# Shaping a nanobody against a PqqD family chaperone

The starting design is a nanobody (VHH) set against a PqqD family peptide modification chaperone from an Actinomycetota bacterium.

Target: MRIRSSGVTWREVDGEIVALNLESSSYFATNATGARLWAPLVAGCERADLIELLVATYGIATSTAASDVDRFLGSLRSNGLLDD

Starting nanobody: QVQLQESGGGLVQAGGSLRLSCAASGRTDSIVMMGWYRQAPGKERELVATIVGPDLEIYADSVRGRFTIARDNAKNTVYLQMNSLNPEDTAVYYCNAGRRGSTWGDVPQYWGQGTQVTVSS

Predicted complex (target, then binder):
Amino acid sequence: MRIRSSGVTWREVDGEIVALNLESSSYFATNATGARLWAPLVAGCERADLIELLVATYGIATSTAASDVDRFLGSLRSNGLLDD
Amino acid sequence: QVQLQESGGGLVQAGGSLRLSCAASGRTDSIVMMGWYRQAPGKERELVATIVGPDLEIYADSVRGRFTIARDNAKNTVYLQMNSLNPEDTAVYYCNAGRRGSTWGDVPQYWGQGTQVTVSS
């Protein structure tokens, strides 16, 4: 799965991402944690990769990381930003 | 919770210039983007230009090189300088702003009432 390669543009602002879906004219913003997940998603990755990244970066439980990743991916999907 | 007031529209001859202004009021403390969209009769609303954060300017291809967006953060105001206008630029121009909350997610958007720009041939 990945951030859509066409119809989406984004910029990092103070360690956070602001993205524009050019087709829907909707905007999406991350916090710092979401910004860390953004680069792997631009390159293309799996859900497990994002979970491992959060666990490694923040030392949190796998179940907590999985919940956070699933909420984040769901929000990207509902904003038309995710290609999977 | 964000109100947008547009000004500067009007009638201009082809090759002319106009400058649009849009002032934001209300809950302006977390505005992360301001921009301009336009809608010609019988067409869908389309992006003209938007400024994201302090300095990311995004332009539609049809206006690149002719239009310039600028933001005055102290006044919570965005401007659109429109040069070398042609009849295809005739539309209602809408200001919009997006306001970020404390977490990640949708950036709720607020819209102005629109200002007519008419470019005569």

Residues are numbered sequentially along each chain, without an antibody numbering scheme. All structures here are computed, and every effect on binding is a prediction, not a measurement.

The nanobody sits across the target's strands. Its CDR2 meets target Thr9, Trp10, Arg11 and Val18, while residues from CDR1, CDR2, CDR3 and the framework surround target Tyr27. In CDR3, Gly105 and Val107 form backbone hydrogen bonds with target Ala29 and Tyr27, Arg100 makes a salt bridge with target Glu16, and Trp104 reaches the helical target residues Arg71, Phe72 and Ser75.

Each variant carries replacements in the nanobody and is compared with the parent, the best design up to that point.

## 1. Asn96→Asp and Gly105→Leu

Together, these CDR3 replacements are predicted to be deleterious. In the parent, Asn96 has no stable target contact, and Gly105 pairs its backbone with target Ala29. The variant cannot be placed reliably on the target, so its contacts are unknown. Leucine may crowd the backbone pairing, or the new charge may be unwelcome. Neither replacement is kept.

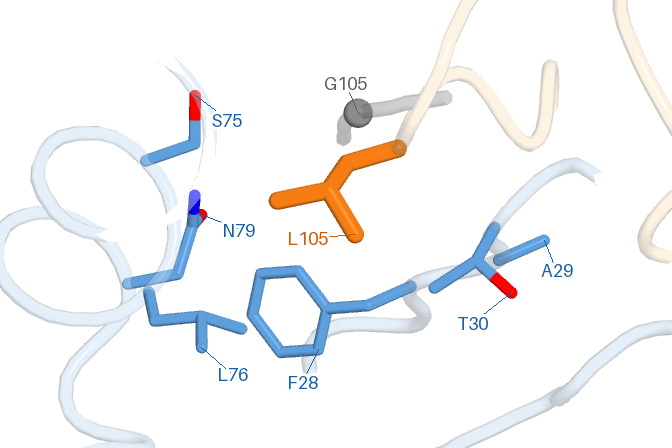
Gly105→Leu near target Phe28, Ala29 and Ser75, with the old side chain gray, the new one orange and target residues blue, as in all close-ups. The close-ups each come from a single predicted structure, whose polar contacts are dashed; the text goes by what most predictions agree on, which may be fewer bonds.

## 2. Pro54→Ala and Gly105→Ser

This pair is predicted to be neutral, and the parent stays. In CDR2, alanine gives up proline's faint contact with target Val13. Ser105 loses the backbone bond to target Ala29 and only grazes that residue and target Ser75. Nanobody Arg99 gains a backbone bond to target Tyr27, which may compensate.

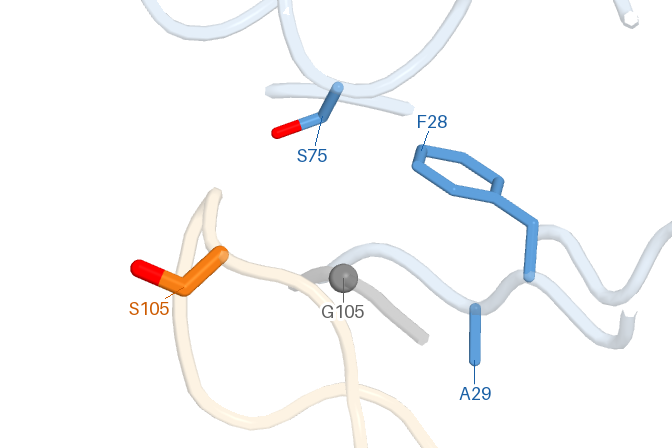
Gly105→Ser beside target Phe28, Ala29 and Ser75.

## 3. Ile58→Val

Valine comes out ahead in the prediction and is carried forward. This CDR2 side chain stays branched and hydrophobic but loses a carbon, and its contact moves from target Thr9 to Leu20. The smaller group may fit the strand surface more easily, although the exchange alone does not establish why.

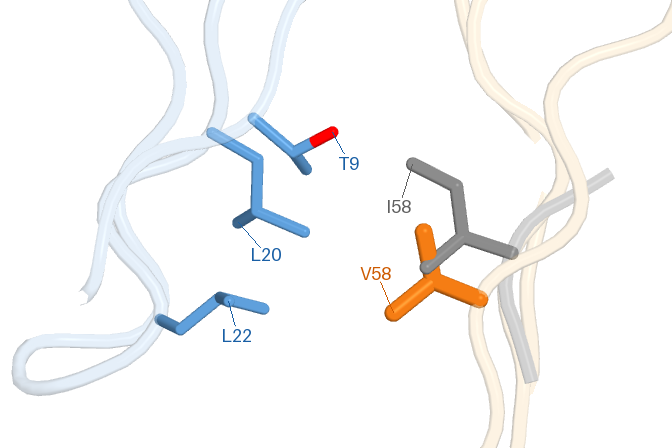
Ile58→Val with target Thr9, Leu20 and Leu22.

## 4. Trp104→Tyr

The result is a predicted gain, and Tyr104 joins the parent. The smaller ring retains tryptophan's contacts with target Phe28, Thr30, Asn31 and Phe72 but leaves Arg71. A phenol plausibly suits this partly polar site between loop and helix. Elsewhere, nanobody Gln109 gains a hydrogen bond to the backbone of target Ser25, while Val58 leaves target Leu20 and Val107 loses its backbone bond.

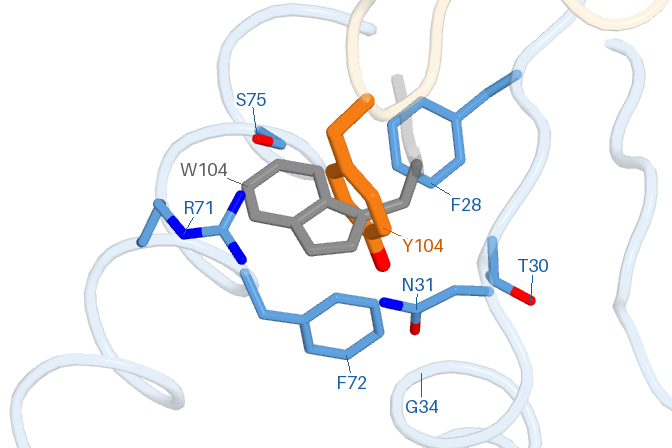
Trp104→Tyr among target Phe28, Thr30, Asn31, Arg71 and Phe72.

## 5. Val107→Glu

Glutamate leaves the prediction essentially unchanged and is not adopted. Valine rests against target Tyr27, Phe28 and Ala29, whereas the charged side chain finds no lasting partner. The nanobody shifts, and its Ser102 forms backbone hydrogen bonds with target Thr30 and Asn31. These may offset the lost packing, so the result need not mean that position 107 is unimportant.

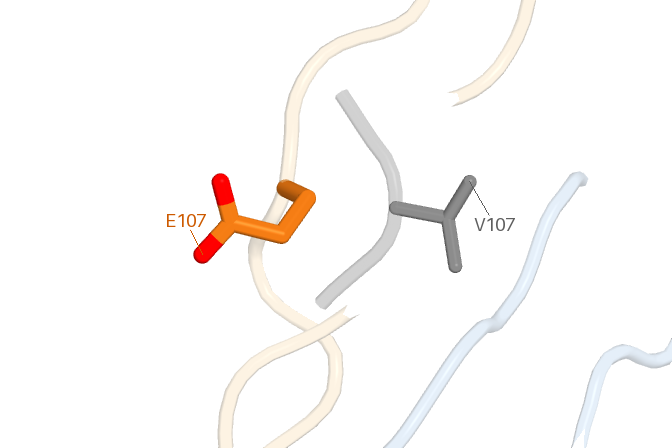
Val107→Glu, with the old binder laid onto the new pose and no target residue close enough to draw.

## 6. Asp55→Leu

This variant falls behind in the prediction, so aspartate remains. In CDR2, Asp55 forms a salt bridge with target Arg11. Leucine still lies against the arginine but cannot complement its positive charge, the likely reason for the loss.

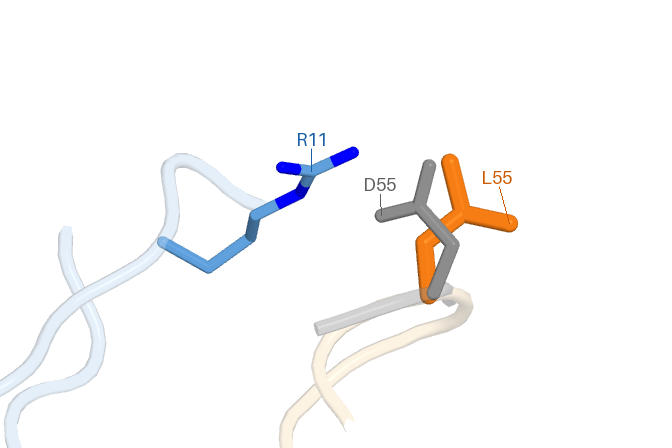
Asp55→Leu next to target Arg11.

## 7. Leu56→Tyr

Tyrosine is predicted to be beneficial and is retained. Leucine touches target Thr9, Trp10 and Arg11, while tyrosine here touches only Arg11. A flat ring can lie favorably along an arginine, but the benefit may also be indirect, since nanobody Met33 gains packing against target Val18, Ala19 and Leu20. Meanwhile, nanobody Thr50 loses its hydrogen bond to target Tyr27.

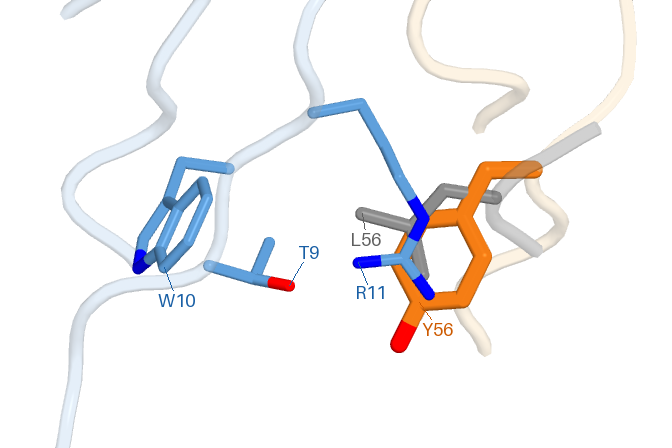
Leu56→Tyr alongside target Thr9, Trp10 and Arg11.

## 8. Val107→Leu

The longer side chain brings a predicted loss, and valine stays. Leucine makes a backbone bond with target Tyr27 and contacts Tyr27 and Ala29, but misses Phe28. Nanobody Pro54 also leaves target Val13. Perhaps leucine fits this strand less neatly than valine, without the compensating rearrangement seen with glutamate.

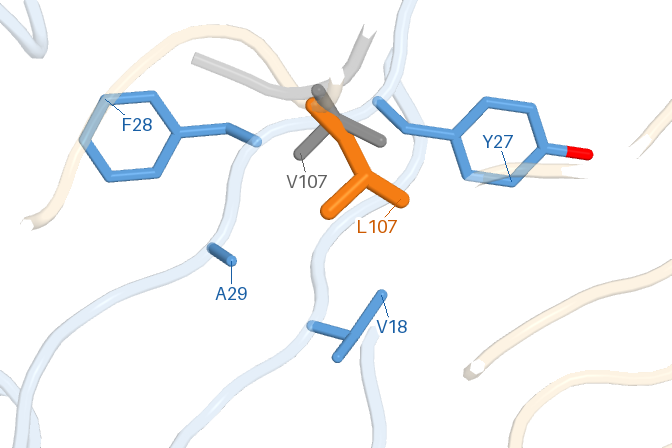
Val107→Leu near target Val18, Tyr27, Phe28 and Ala29.

## 9. Asn96→Trp

Tryptophan comes out behind in the prediction and is dropped. In this parent, Asn96 both touches target Tyr27 and hydrogen-bonds to it. Tryptophan keeps only the packing, the nanobody shifts, and its framework Tyr37 also loses a hydrogen bond to that residue. The large ring probably disturbs the arrangement around the target tyrosine.

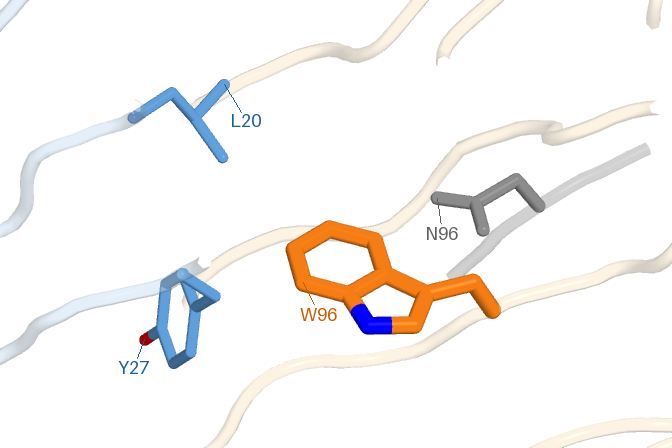
Asn96→Trp with target Leu20 and Tyr27.

## 10. Met33→Val

Shortening this CDR1 residue gives a predicted gain, and valine passes into the parent. Methionine spreads over target Val18, Ala19, Leu20 and Tyr27, while valine retains only Tyr27. Nanobody Val52 now reaches target Leu20. A compact, less flexible side chain may let its neighbors settle better, even as its own contact shrinks.

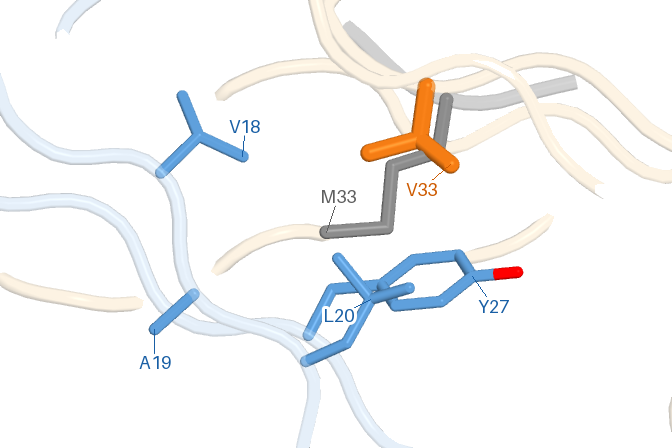
Met33→Val facing target Val18, Ala19, Leu20 and Tyr27.

## 11. Gln109→Tyr

The predicted loss is large, and Gln109 is kept. This CDR3 glutamine lies against target Tyr27 and hydrogen-bonds to the backbone of target Ser25. Tyrosine preserves the packing but not the bond, and nanobody Arg100 loses its bond to the backbone of target Thr30. New polar contacts elsewhere do not compensate, suggesting that a slender amide suits this spot better than a rigid ring.

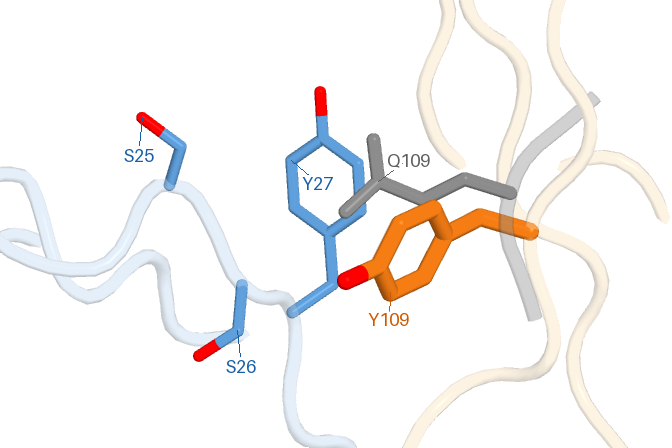
Gln109→Tyr beside target Ser25, Ser26 and Tyr27.

## 12. Tyr56→Asn and Tyr104→Thr

The double replacement is predicted to be deleterious, so both tyrosines remain. Asn56 keeps tyrosine's hydrogen bond to target Thr9 and its contact with Arg11, and adds a bond to the Trp10 backbone, but no longer packs against Thr9. Thr104 retains target Phe72 and loses Thr30 and Asn31. Reduced aromatic surface is a plausible cause, though the two effects cannot be separated.

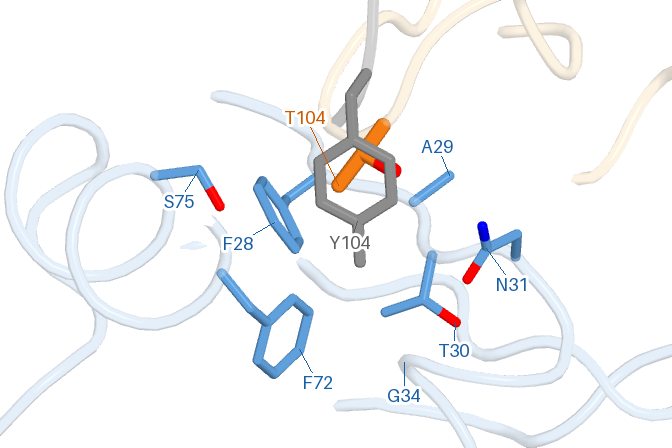
Tyr104→Thr near target Thr30, Asn31 and Phe72.

## 13. Gly98→Tyr

This CDR3 variant comes out far behind in the prediction and is discarded. Glycine only brushes target Tyr27, whereas tyrosine presses against it and bonds to its backbone. However, nanobody Asn96 loses both its hydrogen bond and its packing with that residue. The added ring may crowd a neighbor, or the loop may need glycine's backbone freedom.

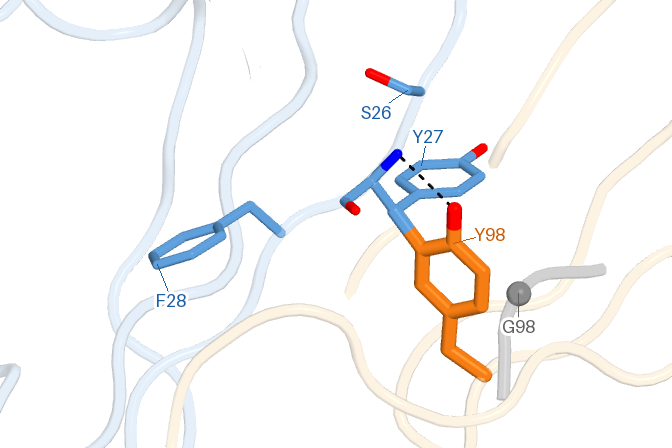
Gly98→Tyr with target Ser26, Tyr27 and Phe28.

## 14. Val52→Leu

Leucine is predicted to be beneficial and enters the parent. Valine contacts target Val18 and Leu20, and leucine extends that reach to Thr9, Trp10 and Tyr27, apparently filling spare room on a largely hydrophobic surface. Nanobody Thr50 regains its hydrogen bond to target Tyr27 as Asn96 loses its own.

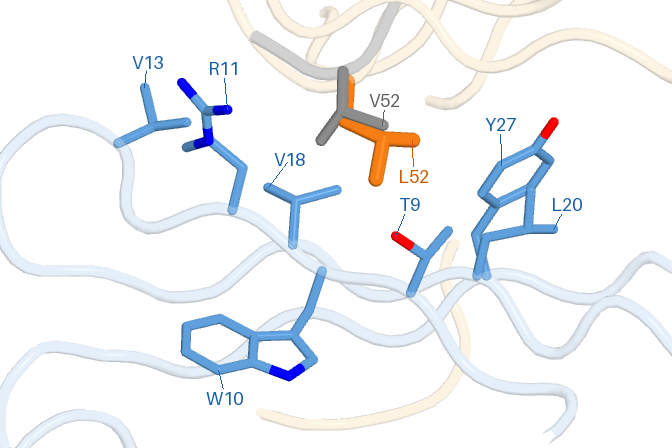
Val52→Leu among target Thr9, Trp10, Val18, Leu20 and Tyr27.

## 15. Tyr56→Leu

Restoring the original leucine produces a predicted loss, so tyrosine stays. In this parent, the ring covers target Thr9, Trp10 and Arg11 and hydrogen-bonds to Thr9. Leucine retains only Arg11, and nanobody Leu52 leaves target Tyr27. As in variant 7, tyrosine is favored, plausibly for its broad face and its hydroxyl.

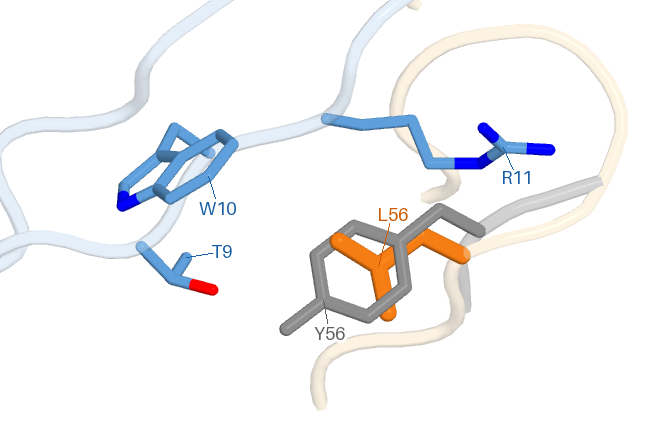
Tyr56→Leu against target Thr9, Trp10 and Arg11.

## 16. Pro54→Tyr and Asp106→Pro

The pair comes out ahead in the prediction, and both replacements are kept. Tyr54 preserves proline's contact with target Val13 and reaches the loop residue Asp14, adding packing and a hydrogen bond. Pro106, like the aspartate before it, only skims target Tyr27, Phe28 and Asn79, but may stiffen CDR3. Neither can be credited alone. Nanobody Gln109 loses its bond to target Ser25, so that bond alone is unlikely to explain variant 11.

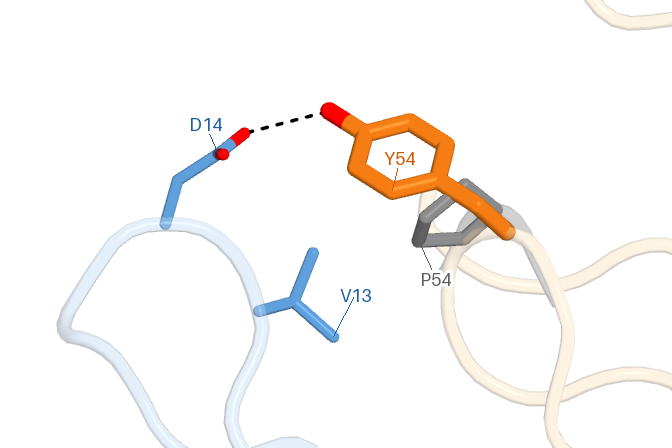
Pro54→Tyr beside target Val13 and Asp14.

## 17. Asn96→Phe

Phenylalanine is predicted to be strongly deleterious, and the parent stands. Asn96 now makes only marginal contact with target Tyr27. The new ring packs against that residue, but nanobody Tyr37 and Thr50 lose their hydrogen bonds to it, and Leu52 loses its packing. As with tryptophan, bulk here seems to displace better interactions.

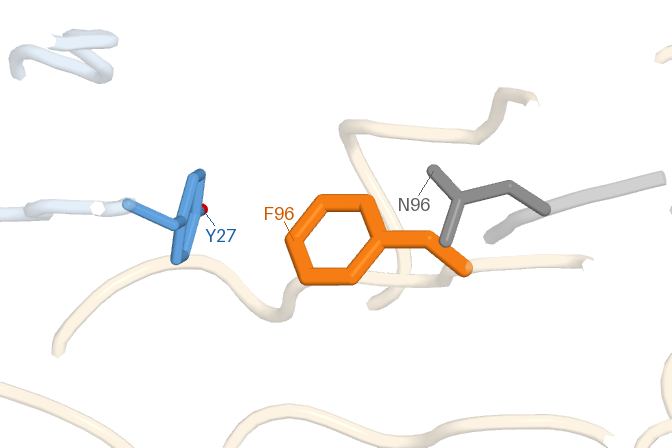
Asn96→Phe next to target Tyr27.

## The resulting design

The best design overall is variant 16, which carries Met33→Val, Val52→Leu, Pro54→Tyr, Leu56→Tyr, Ile58→Val, Trp104→Tyr and Asp106→Pro. It comes out far ahead of the starting design in the prediction, with a confidently modeled interface.

Final nanobody: QVQLQESGGGLVQAGGSLRLSCAASGRTDSIVVMGWYRQAPGKERELVATILGYDYEVYADSVRGRFTIARDNAKNTVYLQMNSLNPEDTAVYYCNAGRRGSTYGPVPQYWGQGTQVTVSS

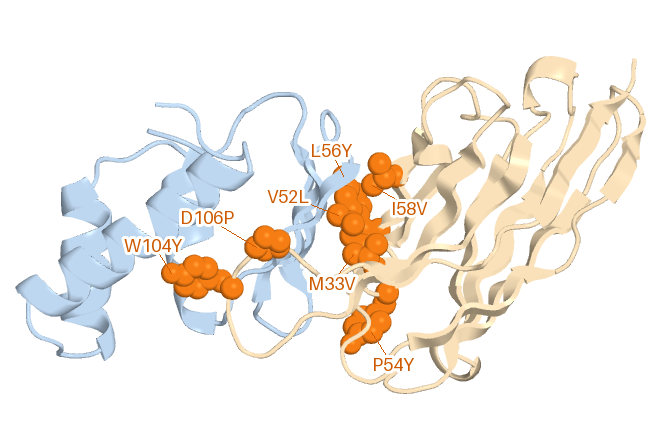
The whole final complex, with the target pale blue, the nanobody pale orange and side chains that differ from the start shown as orange spheres.

## What this target wants from a binder

Target Tyr27 is the hub of the modeled interface. Around it, the predictions favor compact valines at nanobody positions 33 and 107, hydrogen bonds from Tyr37 and Thr50, and the slender Gln109.

On the neighboring strands, they favor Leu52 to fill the surface by target Trp10 and Leu20, Tyr56 and a small Val58 by target Thr9, and acidic Asp55 opposite target Arg11. Tyr54 reaches target Val13 and Asp14, though it is supported only together with Pro106.

In CDR3, tyrosine is preferred to tryptophan at position 104, against target Thr30, Asn31 and Phe72. The best model also retains the salt bridge from Arg100 to target Glu16 and the backbone pairing of Gly105 and Val107 with the target strand.

The predictions argue against aromatic rings at nanobody positions 96, 98 and 109, leucine at 107, and a hydrophobic residue in place of Asp55. They favor added bulk where it reaches open surface, and restraint where the binder already surrounds target Tyr27.